# Nanobody variants against an acidic helical face of a di-iron repair protein

A glutamate, met by both side chains and backbone of the starting nanobody, was the most distinctive residue of this site. It lay on a helical, largely acidic face of the target, a bacterial iron-sulfur cluster repair di-iron protein. All structures and outcomes described here were computed, and none was measured in an experiment.

Target sequence: MERVHADKPNVPRGLTKYLTALHEELSSHMMKEEQILFPMIKQGMGRQATGPISVMESEHDEAGELVDVIKHVTQNVTPPQEACTTWKAMYNGINEMIDDLMEHISLENNVLFPRALAGE

Starting nanobody (VHH): EVQLVESGGGLVQPGGSLRLSCAASGFDIDVHYMSWVRQAPGKGLEWIGRISIKGGTAYNPSLKSLVTISRDNSKNTLYLQMNSLRAEDTATYYCARGPNRLFSGLDIWGQGTTVTVSS

Numbering runs sequentially along each chain, without an antibody scheme. The glutamate, target Glu65, faced the binder's CDR2 loop and Tyr33 of CDR1. CDR1 also reached target Lys17 and Glu25, while CDR3 lay along target Gly51 to Ser58. Each variant was built on and compared with the baseline, the best design up to that point.

## 1. p.His32Pro

With p.His32Pro in CDR1, predicted binding was much weaker. The histidine had hydrogen-bonded to target Glu25 and Glu62, and the variant could not be placed reliably on the target. Proline cannot donate hydrogen bonds and restricts the backbone, either of which may have mattered.

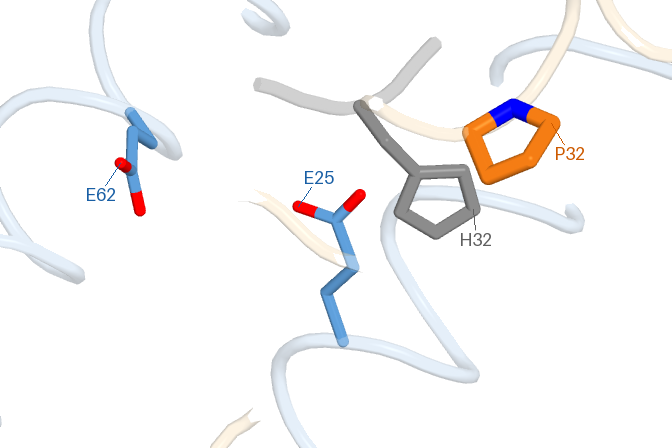
The p.His32Pro site, with the old side chain in gray, the new one in orange, and target Glu25 and Glu62 in blue. Only one of the repeated predictions is pictured each time, with dashes for its possible hydrogen bonds; a bond that most other predictions lack is treated as absent in the text.

## 2. p.Asp28Arg

The CDR1 variant p.Asp28Arg was predicted to bind far worse. Binder Asp28 had rested against target Lys17 in a salt bridge. No dependable complex emerged with arginine, plausibly because the charge reversal turned attraction into repulsion.

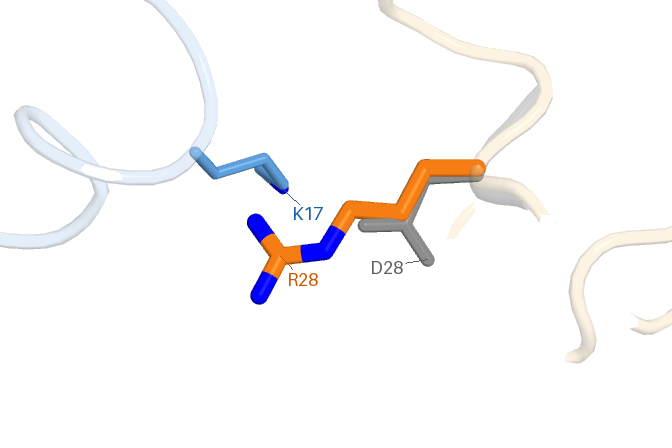
The p.Asp28Arg variant laid onto the baseline pose, beside target Lys17.

## 3. p.Lys54Pro

In CDR2, p.Lys54Pro had a strongly negative predicted effect. The lysine had formed a salt bridge with target Asp68 and a backbone hydrogen bond with Glu65, lying against both. Proline has neither a charge nor a backbone amide hydrogen, which may explain why the variant's position was uncertain.

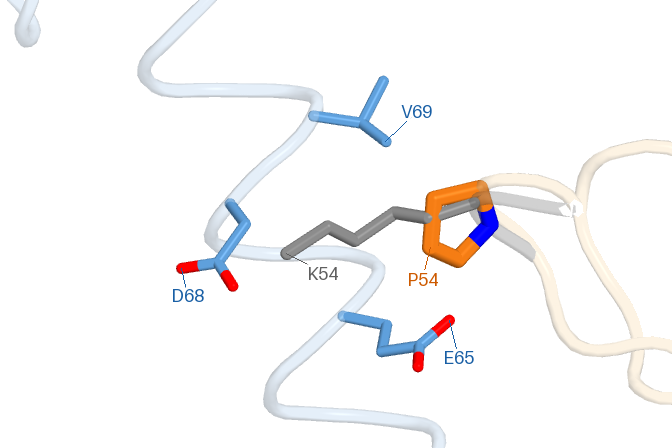
The p.Lys54Pro variant overlaid on the baseline pose, with target Glu65, Asp68 and Val69.

## 4. p.Ile53Leu/p.Asn100Arg

Predicted binding fell sharply with p.Ile53Leu/p.Asn100Arg, spanning CDR2 and CDR3. Binder Ile53 had nestled against target Glu62, Glu65 and Leu66, while binder Asn100 had hydrogen-bonded to target Ser58. The variant gave no trustworthy arrangement, and the effect of leucine's different branching could not be separated from that of arginine's bulk and charge.

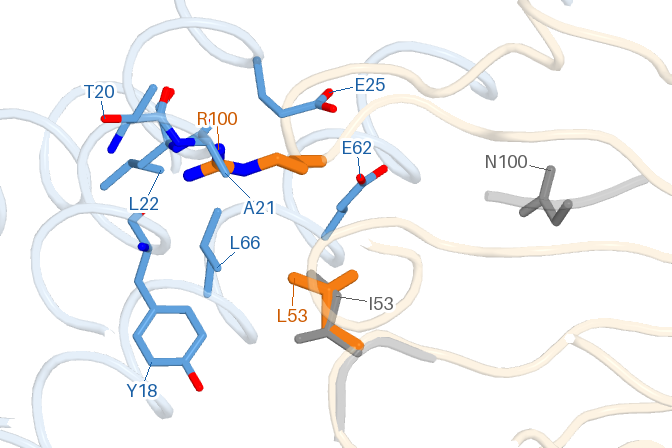
The p.Ile53Leu/p.Asn100Arg variant on the baseline pose, with target residues including Tyr18, Glu25, Glu62 and Leu66.

## 5. p.His32Thr

The predicted effect of p.His32Thr was neutral, and the baseline kept histidine. Threonine preserved the hydrogen bond to target Glu62 but lost the contacts with Glu25, while binder Pro99 gained packing against target Glu59. Since a small polar residue sufficed, proline's penalty probably involved more than the loss of Glu25.

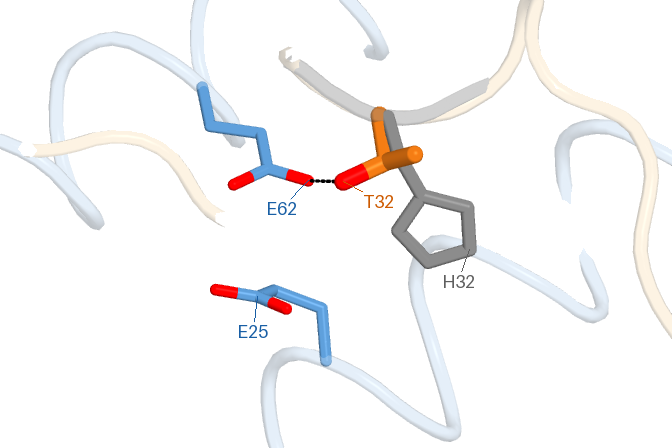
The p.His32Thr site with target Glu25 and Glu62.

## 6. p.Lys54Tyr

The p.Lys54Tyr variant was predicted to bind worse, and its placement was unresolved. Tyrosine could not replace the salt bridge to target Asp68. It does retain a backbone amide hydrogen that could serve target Glu65, perhaps why it cost less than proline.

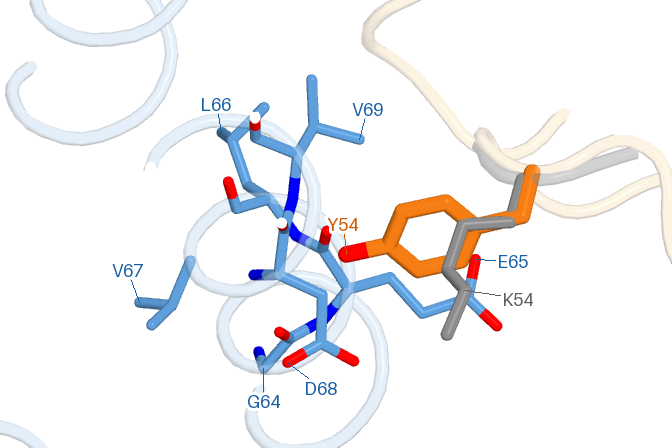
The p.Lys54Tyr variant superimposed on the baseline pose, near target Glu65, Asp68 and Val69.

## 7. p.Asn100Thr

With p.Asn100Thr in CDR3, predicted binding was stronger, and this variant became the baseline. The hydrogen bond to target Ser58 disappeared, and threonine only grazed Val55 and Ser58. Elsewhere, binder Tyr33 gained a backbone hydrogen bond with target Glu62, and binder Pro99 gained packing against target Glu59. The shorter side chain may have let the neighboring residues settle more closely.

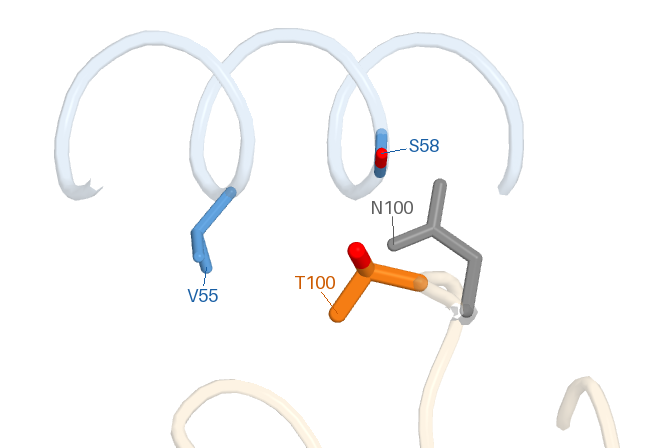
The p.Asn100Thr site with target Val55 and Ser58.

## 8. p.Leu102Arg

The CDR3 substitution p.Leu102Arg had a large negative predicted effect. In the new baseline, leucine merely brushed target Gly51, Ser54 and Val55, yet arginine left no convincing bound model. Such light contacts did not explain the size of the loss, although a long, charged side chain may suit this uncharged patch poorly.

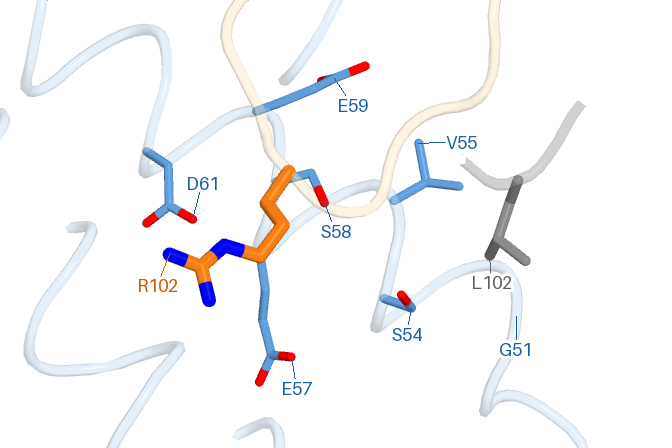
The p.Leu102Arg variant on the baseline pose, with target residues including Gly51, Ser54 and Val55.

## 9. p.Val31Ile/p.Ile53Leu

The pair p.Val31Ile/p.Ile53Leu was predicted to bind much worse. Binder Val31 had fitted among target Lys17, Tyr18, Ala21 and Leu66, and binder Ile53 had also touched Leu66. Hydrophobic character was preserved but a reliable pose was not, suggesting that shape mattered. Leucine at position 53 had now appeared in two unfavorable pairs, though never alone.

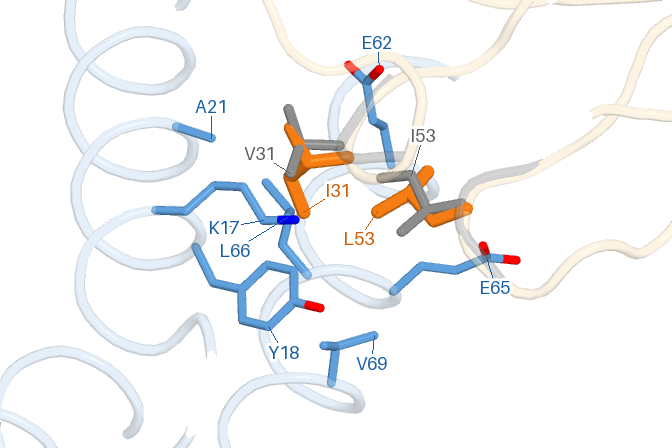
The p.Val31Ile/p.Ile53Leu variant laid onto the baseline pose, near target Lys17, Tyr18, Ala21, Glu65 and Leu66.

## 10. p.Pro99His/p.Leu102Ser

Changing CDR3 by p.Pro99His/p.Leu102Ser made predicted binding far weaker. Proline had lain against target Ser58, Glu59 and Glu62, with leucine skimming the patch around target Gly51. The variant's contacts could not be established. Lost loop rigidity, lost nonpolar surface or both could have been responsible.

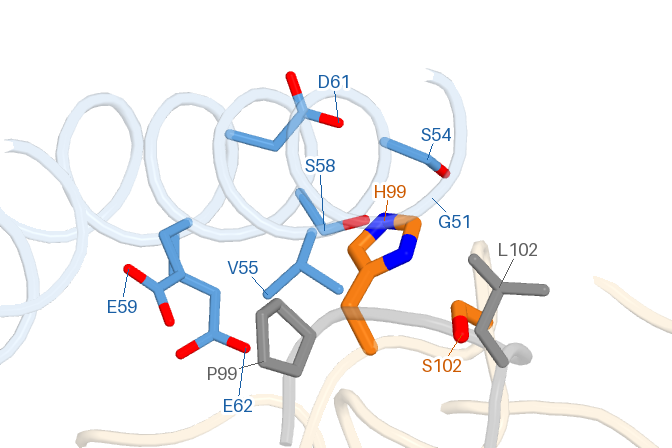
The p.Pro99His/p.Leu102Ser sites, with target residues including Gly51, Val55, Ser58, Glu59 and Glu62.

## 11. p.Tyr33Phe

In CDR1, p.Tyr33Phe had a positive predicted effect and was carried forward. Removing the hydroxyl ended a hydrogen bond to target Glu65, but the packing against Glu62 and Glu65 remained, as did the backbone hydrogen bond with Glu62. The hydroxyl's bond may not have repaid the cost of shedding water, particularly as CDR2 already supplied partners for Glu65.

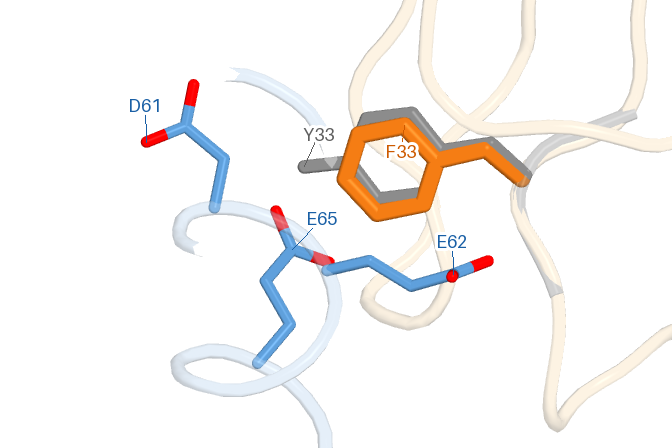
The p.Tyr33Phe site with target Asp61, Glu62 and Glu65.

## 12. p.Ile53Phe

Predicted binding was much weaker for p.Ile53Phe. Isoleucine had combined a backbone hydrogen bond to target Glu65 with packing against Glu62, Glu65 and Leu66. The variant had no well-defined placement, possibly because the rigid ring was too large for that space.

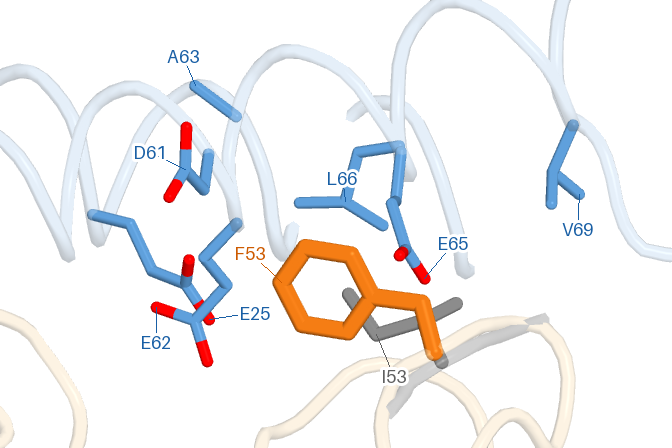
The p.Ile53Phe variant overlaid on the baseline pose, near target Glu62, Glu65 and Leu66.

## 13. p.Val31Ala/p.Phe33His

The CDR1 pair p.Val31Ala/p.Phe33His had a strongly negative predicted effect. It shortened the valine facing target Tyr18 and Leu66 and made the ring facing target Glu62 and Glu65 smaller and more polar. No credible complex resulted, and this variant alone could not apportion the loss.

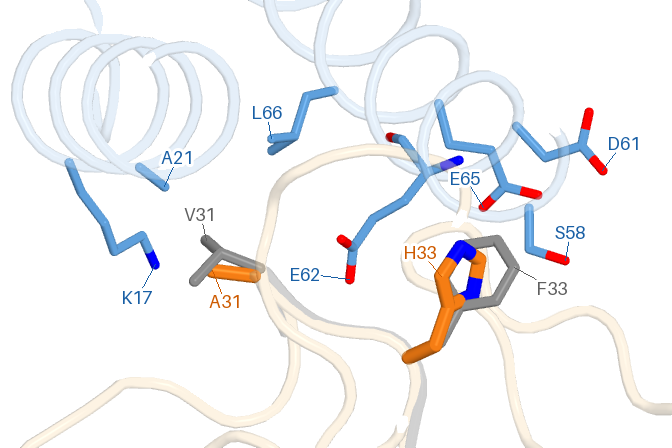
The p.Val31Ala/p.Phe33His variant on the baseline pose, with target residues including Lys17, Ala21, Glu62, Glu65 and Leu66.

## 14. p.Val31Ala

On its own, p.Val31Ala was predicted to bind far worse, again without a settled pose. Alanine probably left too little side chain to fill the space among target Lys17, Tyr18, Ala21 and Leu66. This substitution was enough to account for the preceding result, so the effect of histidine at binder position 33 remained unknown.

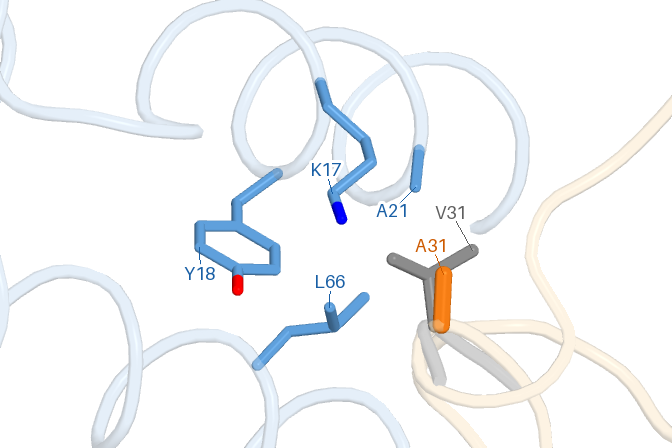
The p.Val31Ala variant superimposed on the baseline pose, with target Lys17, Tyr18, Ala21 and Leu66.

## 15. p.Ala58Asp/p.Phe103Pro

The variant p.Ala58Asp/p.Phe103Pro, in CDR2 and CDR3, was predicted to bind better and became the baseline. Neither position touched the target consistently, before or after. Binder Thr100 gained packing against target Val55, while binder His32 lost its packing against target Glu25. These shifts did not clearly explain the gain. An indirect effect on loop shape was possible, but neither substitution could be credited individually.

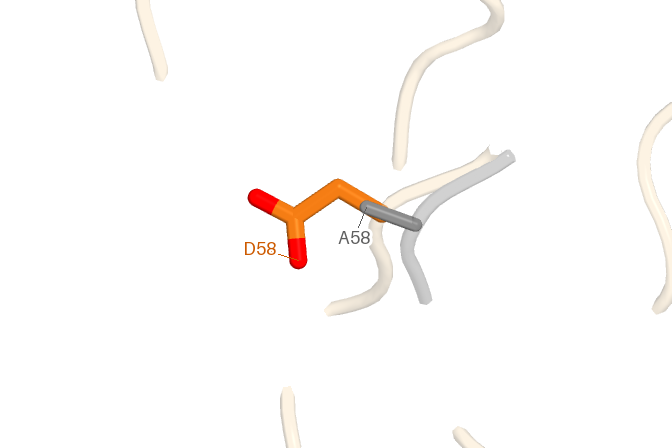
The p.Ala58Asp site, with no target residue near enough to be drawn.

## 16. p.Ser52Thr

Predicted binding was essentially unchanged by p.Ser52Thr in CDR2, so serine stayed. Threonine kept the hydrogen bond to target Glu65 and added packing against it. The shared hydroxyl appeared sufficient, with no evident benefit from the extra methyl group.

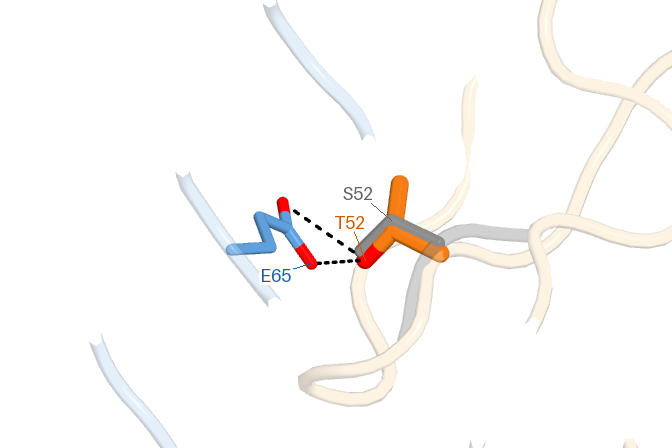
The p.Ser52Thr site with target Glu65.

## 17. p.Pro99Thr

In CDR3, p.Pro99Thr made predicted binding much weaker. Threonine still lay against target Ser58 and Glu62 but lost proline's contact with Glu59. So large a penalty for a modest contact change suggested that proline also held the loop in a useful shape.

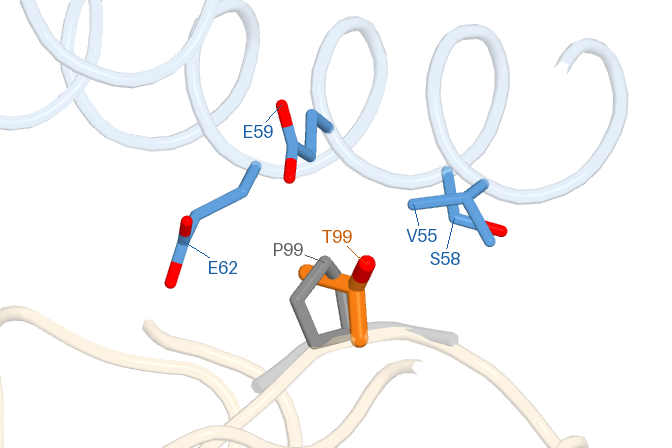
The p.Pro99Thr site with target Val55, Ser58, Glu59 and Glu62.

## The resulting design and the target's preferences

The best design was variant 15, which carried p.Tyr33Phe/p.Ala58Asp/p.Asn100Thr/p.Phe103Pro. It was predicted to bind far better than the starting nanobody, with a confidently modelled interface.

Final sequence: EVQLVESGGGLVQPGGSLRLSCAASGFDIDVHFMSWVRQAPGKGLEWIGRISIKGGTDYNPSLKSLVTISRDNSKNTLYLQMNSLRAEDTATYYCARGPTRLPSGLDIWGQGTTVTVSS

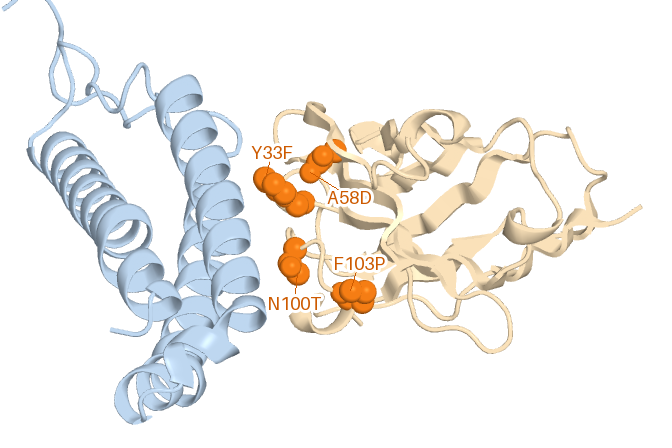
The whole final complex, with the target in pale blue, the binder in pale orange, and side chains that differ from the start as orange spheres.

Around target Glu65, the predictions favored a binder with a small hydroxyl side chain at position 52, backbone hydrogen bonds from positions 53 and 54, and phenylalanine over tyrosine at 33. On either side they favored complementary charges: binder Asp28, accompanied by the unvaried Asp30, against target Lys17, and binder Lys54 against target Asp68. The compact, branched Val31 and Ile53 of the binder covered the patch at target Leu66, and either histidine or threonine served as a hydrogen-bond donor at binder position 32.

In CDR3, the predictions favored proline at 99, threonine over asparagine at 100, and keeping leucine at 102. Binder Asp58 and Pro103 were supported only as a pair. They argued against proline at 32 or 54, losing either charge pairing, shrinking Val31, an aromatic ring at 53, replacing Pro99, and arginine at 102. Overall, close fit seemed to matter more than keeping every side-chain hydrogen bond, since p.Asn100Thr and p.Tyr33Phe each gave one up and improved predicted binding.